# Mutations in an antibody Fv against a Xanthomonadaceae phage-related protein

The target is a phage-related protein from Xanthomonadaceae.

Target sequence: MRLRLLTSGQWQVAALIDDRDRCEVLEALNALAANKQTEATAAGFRVWWEQIPAEGPRQLSDAVYHRVDAKNEIYEFCKRAHRVLCFEAGGRLIVCSHVMPKGTQKTPKKEVERAVKLKKEYERALVNGGVEIVEDDE

Starting Fv, numbered sequentially along each chain: VH: QVQLVQSGAEVKKPGASVKVSCKASGYNLKYAPLHWVRQAPGQRPEWMGWIYVLPGLIKYSQKFQDRVNLTRDTSASTVFMELINLRFEDTAIYYCIRSPNKDPWGQGTLVTVSS VL: EIVLTQSPLSLPVTLGQPASISCRSSQDLVDDDGTQGLNWFQQRPGQSPRRLIYKAKNRSSGVPDRFSGSGSGTDFTLRISRVEAEDIGVYYCMQQLQAEKTFGQGTRLEIK

Here is the predicted structure of the unmutated complex.
Amino acid sequence: MRLRLLTSGQWQVAALIDDRDRCEVLEALNALAANKQTEATAAGFRVWWEQIPAEGPRQLSDAVYHRVDAKNEIYEFCKRAHRVLCFEAGGRLIVCSHVMPKGTQKTPKKEVERAVKLKKEYERALVNGGVEIVEDDE
Amino acid sequence: QVQLVQSGAEVKKPGASVKVSCKASGYNLKYAPLHWVRQAPGQRPEWMGWIYVLPGLIKYSQKFQDRVNLTRDTSASTVFMELINLRFEDTAIYYCIRSPNKDPWGQGTLVTVSS
Amino acid sequence: EIVLTQSPLSLPVTLGQPASISCRSSQDLVDDDGTQGLNWFQQRPGQSPRRLIYKAKNRSSGVPDRFSGSGSGTDFTLRISRVEAEDIGVYYCMQQLQAEKTFGQGTRLEIK
Repeated sequence: MRLRLLTSGQWQVAALIDDRDRCEVLEALNALAANKQTEATAAGFRVWWEQIPAEGPRQLSDAVYHRVDAKNEIYEFCKRAHRVLCFEAGGRLIVCSHVMPKGTQKTPKKEVERAVKLKKEYERALVNGGVEIVEDDE
Repeated sequence: QVQLVQSGAEVKKPGASVKVSCKASGYNLKYAPLHWVRQAPGQRPEWMGWIYVLPGLIKYSQKFQDRVNLTRDTSASTVFMELINLRFEDTAIYYCIRSPNKDPWGQGTLVTVSS
Repeated sequence: EIVLTQSPLSLPVTLGQPASISCRSSQDLVDDDGTQGLNWFQQRPGQSPRRLIYKAKNRSSGVPDRFSGSGSGTDFTLRISRVEAEDIGVYYCMQQLQAEKTFGQGTRLEIK
């Protein structure tokens, strides 16, 4: 399993690179950055990730970072009209599942299930000694 | 370029220990796990374990778990494999390998156990 | 423990002719994502093993297209379409389905 490093700081934030060498999260963030109405949202996620304290993202306010599934420990960063679903991977690493629009006050169960599926795939790859973080994007 | 450079060959007596280093360059050691594999003369390779710097996990082969210790020095970009209570059958070439399945392997470290 | 059994253990071939090496697993190697957790390695005389094939059928970077992998479940094959002198060595299958990695016994490829 390959993960794209999105932001490096006291904590590392990464996202899945798929079998076609695509990083959906990076592409979504780049699309937000390319739109005048959403560029501040894209920049804001990266600023938050750069500023995660050593103690972790849970030190950020609940408006910024909160749990969306207690059973599987799925979290989201929430800025303006967008959410980034993620999980804490240990060792000061956060793995992002996907970026989604904030259409409702609660994150839909389907989107949480998608993040849970990725977390399970990550955990299996981790046990097999096969998780790699890639610093370079094209 | 990615390189894994291991410490030099060692000769040990039965009951001693050996500590083999593997220095990584051309990538950040935090971002890929290292595996350790050994190969005795004329034998199949044997997997010994892996170490992640990030998120800080270690897994040992069931065969070696009581005698192998994996450690790291992130500031020196180096991982160490220590094997204790050496036996004659521990004579082998020991390799570090960047996962997942990256080339090149480390050049190998011959450990010879003899009386 | 997943046991891998290779056949044959010794394979003499004529240059330019095809070669096939079999690997049989004691357990199904299908992973949760539908891929096969089997790799093939080549070890030339005096060298460390190098990976040829991963996930049963994918060639590693720099591996010639005369090498191919096939199979699924418990039965896997490495094929060399035309053997060259540089192909001499020992070939190992390895399972990567479980954390405990295991290798086959090896197949020694020799030129007649």

All structures and binding outcomes here are computed, and none has been tested by experiment.

## Heavy Y52T + P55V + K102G

This mutant scores far below the starting design, which remains the parent sequence. In the parent, heavy Tyr52 in CDR-H2 hydrogen-bonds to the backbone of target Leu126, Gly130 and Val131. Heavy Pro55 rests against target Gly90 and Leu126, while heavy Lys102 only grazes target Glu132. The mutant has no reliable pose. Threonine's shorter reach is a plausible cause, although no mutation is isolated.

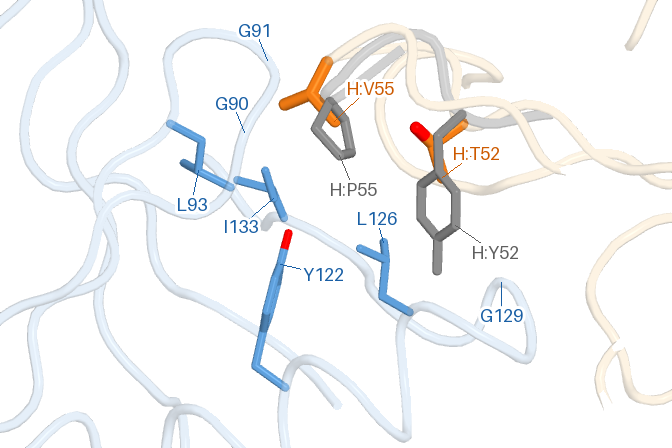
Heavy P55V and Y52T near target Gly90, Leu126 and Gly129, with old side chains gray, new ones orange and target residues blue. In every panel, a dashed line is a polar contact in that particular model; the text counts only contacts that most of the models share.

## Heavy K30S

K30S leaves predicted binding essentially unchanged, and the parent is kept. Heavy Lys30 in CDR-H1 only brushes target Gln12, and serine makes no lasting contact, so this side chain appears to contribute little.

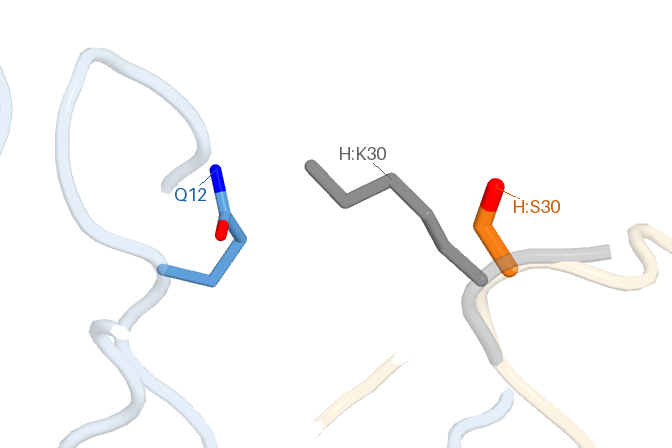
Heavy K30S beside target Gln12.

## Heavy P100K

P100K is predicted to destabilize the complex severely and is discarded. Heavy Pro100 has no persistent target contact, yet the lysine mutant cannot be placed with confidence. Contacts do not explain this, though proline may hold the short CDR-H3 in shape.

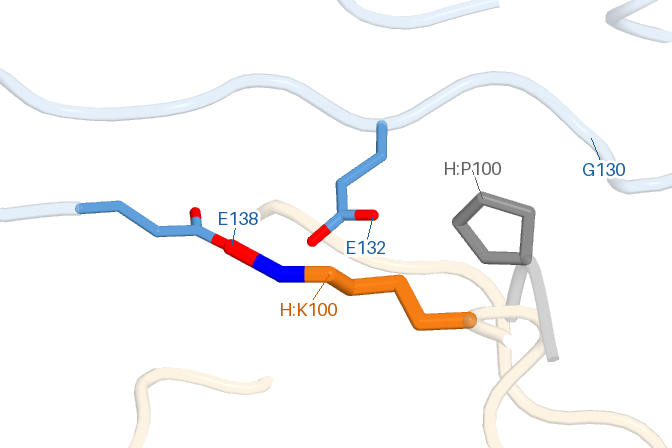
Heavy P100K with target Gly130, Glu132 and Glu138.

## Heavy P55S

The P55S mutant is a better predicted binder and becomes the parent sequence. Serine gives up proline's packing against target Gly90 and Leu126 and just reaches Gly91. Elsewhere, heavy Pro33 gains contact with target Gly129, and heavy Leu54 leaves target Leu93. These changes do not clearly account for the gain; removing proline may let CDR-H2 settle differently.

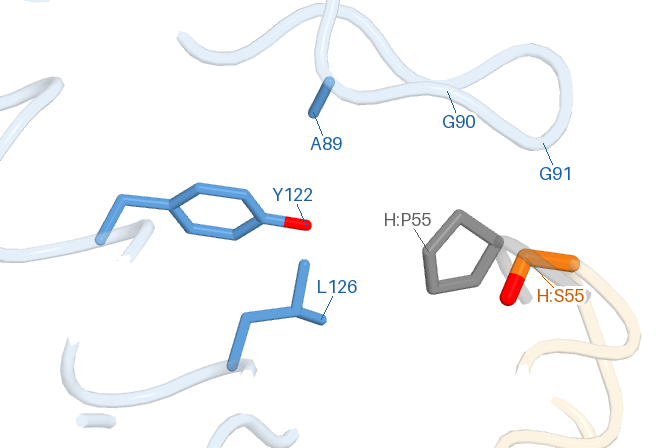
Heavy P55S near target Gly90, Gly91 and Leu126.

## Heavy N28I + L57R, light D32N

This combination scores below the parent and is dropped. Heavy residue 28 stays marginal to target Glu135, and heavy Arg57 lies against target Leu126 as leucine did. The clearest change is in CDR-L1, where light Asp32 forms a salt bridge with target Arg124 but neutral asparagine hardly meets it. The lost charge pair is a likely, though unisolated, cause.

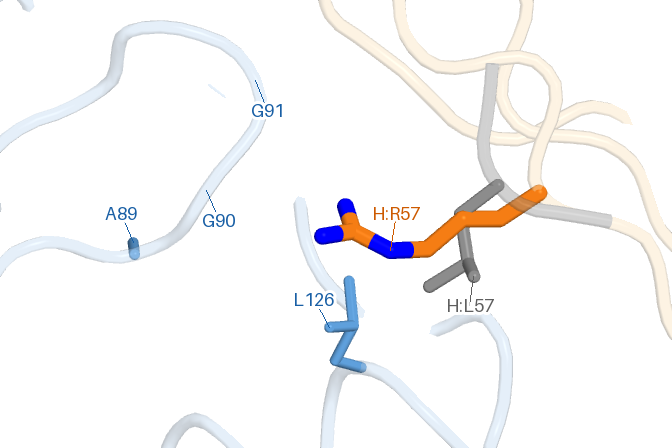
Heavy L57R near target Gly90 and Leu126.

## Heavy P33H

P33H gives a poorer predicted binder, so the parent stands. Heavy Pro33 in CDR-H1 touches only target Gly129, whereas histidine also packs against Leu126 and Val131 and hydrogen-bonds to their backbone. However, heavy Tyr52 loses its bond to target Leu126 and its contact with Gly129, and heavy Trp50 leaves target Asn128. Histidine seems to compete with its neighbors for the same stretch of target.

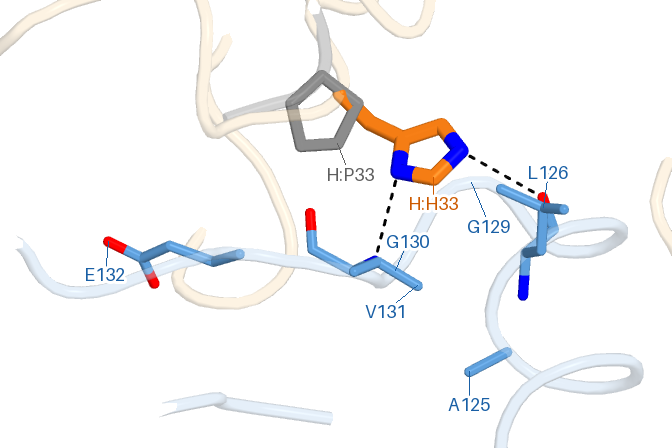
Heavy P33H with target Leu126, Gly129 and Val131.

## Heavy P33E

With P33E, the design falls far below the parent in score and is set aside. No dependable pose replaces the one in which heavy Pro33 meets target Gly129. A carboxylate would probably be ill suited among backbone carbonyls, to which it cannot donate hydrogen bonds.

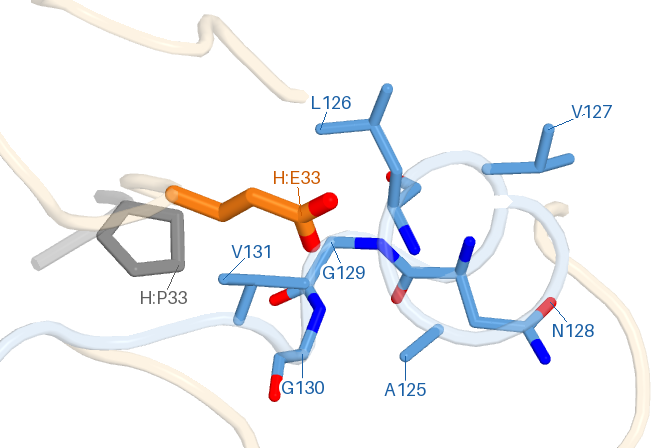
Heavy P33E laid onto the parent's pose, near target Leu126, Gly129 and Val131.

## Heavy H35S + W50V + Y52D

Together these mutations are predicted to destabilize the complex greatly, and none is retained. In the parent, heavy His35 hydrogen-bonds to the backbone of target Gly129, heavy Trp50 to that of Val127, and heavy Tyr52 to that of Leu126, Gly130 and Val131. The mutant yields no trustworthy pose. Removing all these rings probably dismantles the cradle for the end of the target's helix and the following loop.

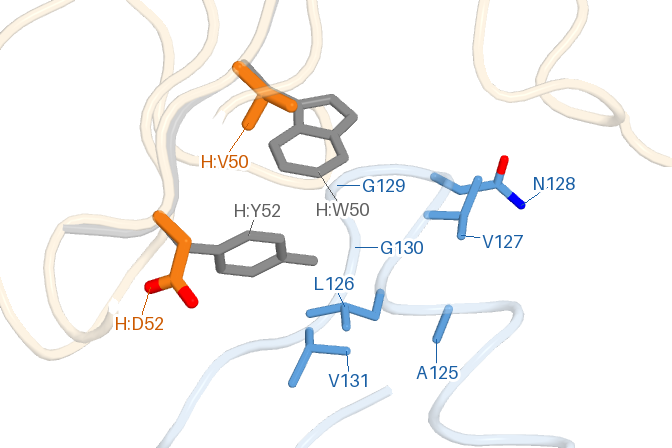
Heavy Y52D and W50V laid onto the parent's pose, along target Ala125 to Val131.

## Heavy Y31F + S55Q, light D33N

This mutant scores above the parent and replaces it. Heavy Phe31 loses tyrosine's hydrogen bond to target Gln12 but keeps the packing against Leu5, Ile133 and Glu135 and the main-chain bond to Ile133. Heavy Gln55 reaches farther than serine, lying against target Gly90 and Gly91 and hydrogen-bonding to Tyr122 and the Ala89 backbone. Light Asn33 grazes target Glu121 and Arg124, where aspartate made no stable contact. The salt bridge from heavy Arg98 to target Glu132 is lost. Glutamine adds the most visible interactions, but the gain belongs to the set.

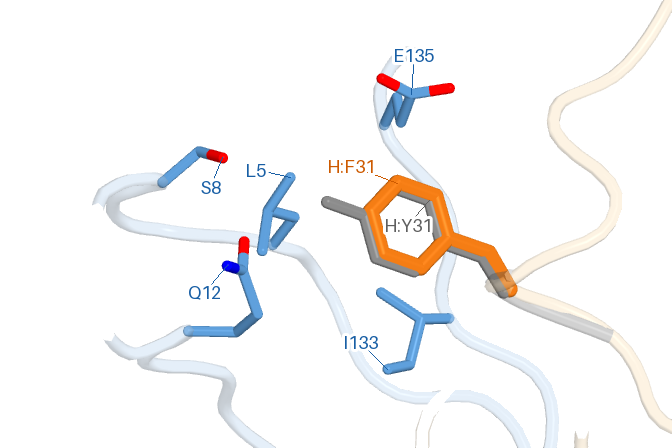
Heavy Y31F with target Leu5, Gln12, Ile133 and Glu135.

## Heavy F31D + P33G, light L97A

The resulting mutant is a much poorer predicted binder and is not carried forward. Heavy Asp31 keeps the main-chain bond to target Ile133 but none of the ring's packing. Heavy Gly33 scarcely meets target Gly129, light Ala97 loses leucine's faint contact with target Asn128, and heavy Gln55 releases the target Ala89 backbone. Replacing a ring with a charge beside nonpolar target Leu5 and Ile133 is probably part of the cost.

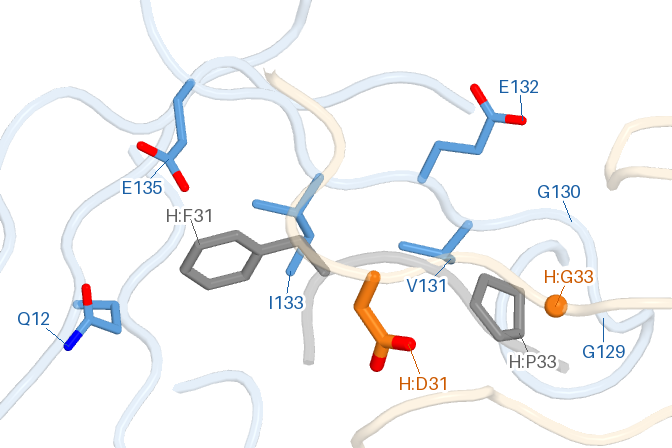
Heavy F31D and P33G near target Gly129, Val131 and Ile133.

## Heavy F31W + L54G, light A99E

These mutations score far below the parent, which is retained. Heavy Trp31 still meets target Ile133 and gains Gln12 and a hydrogen bond to Glu135, but leaves Leu5. Heavy Gly54 loses leucine's packing against target Gln12, and heavy Gln55 again releases target Ala89. Light Glu99 keeps alanine's contacts with target Val127 and Asn128. The added polar contacts, including a restored salt bridge from heavy Arg98 to target Glu132, apparently cannot offset the losses.

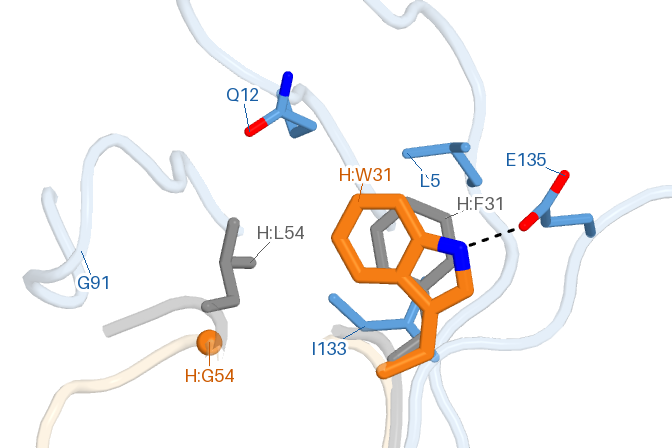
Heavy F31W and L54G near target Leu5, Gln12, Gly91 and Ile133.

## Heavy N28A + H35Q + K59D

A large destabilization of the complex is predicted for this mutant, and it is discarded. Heavy Asn28 and Lys59 only skim target Glu135 and Val127, respectively, whereas heavy His35 packs and hydrogen-bonds against target Gly129. The mutant has no credible pose. Losing histidine is the natural suspect, although the charge reversal at heavy position 59 may also matter.

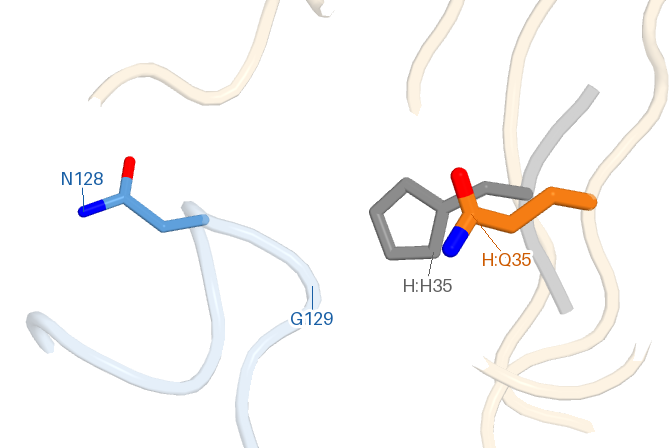
Heavy H35Q beside target Asn128 and Gly129.

## Heavy P33H

On the current parent, P33H is predicted to stabilize the complex and is adopted. Histidine again extends proline's Gly129 contact with hydrogen bonds to the backbone of target Leu126 and Val131, and heavy Tyr52 again surrenders backbone bonds. This time, heavy Phe31 gains packing against target Gln12, heavy Ala32 against Glu132, and heavy Gln55 against Leu126. The earlier parent lacked heavy Phe31, heavy Gln55 and light Asn33, so histidine's value evidently depends on one or more of them.

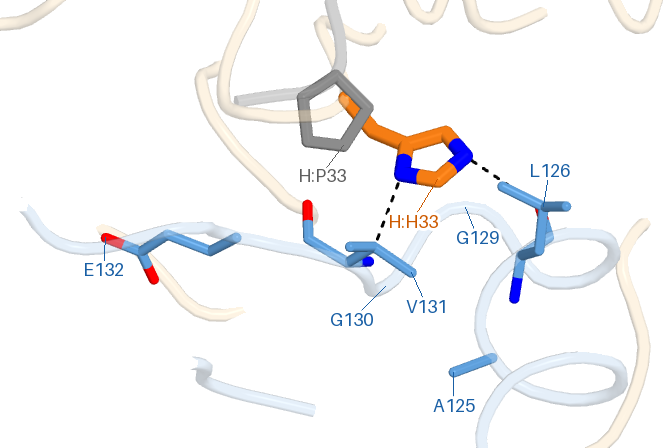
Heavy P33H with target Leu126, Gly129, Val131 and Glu132.

## Heavy Q55S

Q55S makes a far poorer predicted binder, and glutamine stays. Heavy Gln55 hydrogen-bonds to target Tyr122 and the backbone of Ala89 and Gly90, and packs against Gly90 and Leu126; serine only brushes Gly91. Heavy Phe31, heavy Ala32 and light Asn33 also lose contacts. This single mutation isolates glutamine's contribution alongside heavy His33, and suggests that its long amide side chain braces the wider interface.

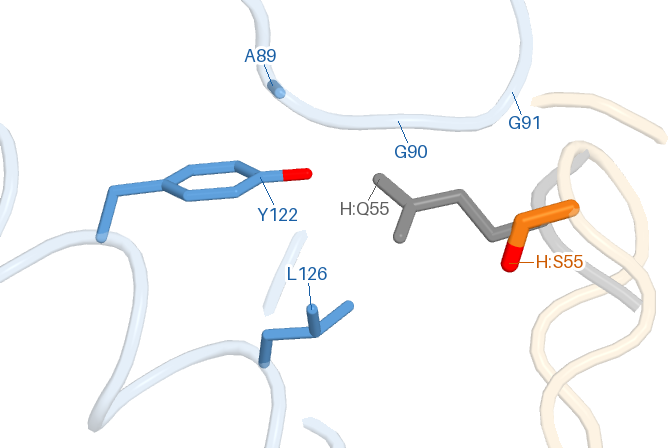
Heavy Q55S near target Ala89, Gly90, Tyr122 and Leu126.

## The final design and the target's preferences

The best design carries heavy Y31F + P33H + P55Q and light D33N, and scores far above the start with a confidently modelled interface.

Final sequence: VH: QVQLVQSGAEVKKPGASVKVSCKASGYNLKFAHLHWVRQAPGQRPEWMGWIYVLQGLIKYSQKFQDRVNLTRDTSASTVFMELINLRFEDTAIYYCIRSPNKDPWGQGTLVTVSS VL: EIVLTQSPLSLPVTLGQPASISCRSSQDLVDDNGTQGLNWFQQRPGQSPRRLIYKAKNRSSGVPDRFSGSGSGTDFTLRISRVEAEDIGVYYCMQQLQAEKTFGQGTRLEIK

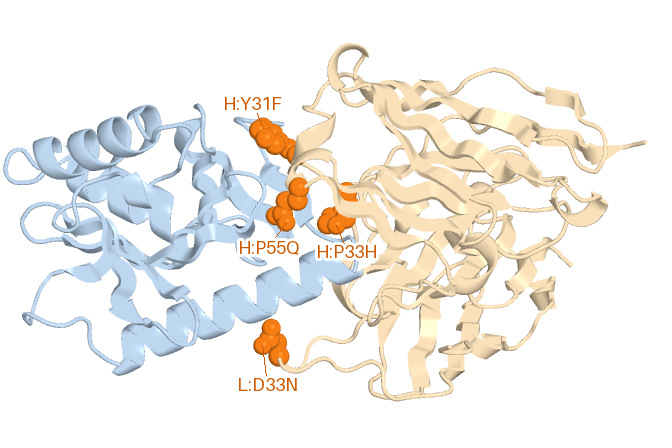
The final complex, with the target pale blue, the binder pale orange and side chains that differ from the start as orange spheres.

The predictions favor a binder that grips target Leu126 to Ile133, largely through its backbone. Heavy His35 and Trp50 supply rings that donate hydrogen bonds, and heavy Tyr52 provides aromatic packing. Heavy His33 helps in the background containing Gln55, whose long, neutral amide reaches target Ala89, Gly90 and Tyr122. Phenylalanine or tyrosine at heavy position 31 suits target Leu5 and Ile133. At the edges, light Asp32 pairs with target Arg124, and heavy Arg98 and Lys102 with target Glu132.

The predictions disfavor glutamate at heavy position 33, lysine in place of heavy Pro100, and shortening heavy Gln55 to serine. On the weaker evidence of combined mutations, they also argue against removing the central rings, placing aspartate or tryptophan at heavy position 31, stripping heavy Leu54, or neutralizing light Asp32.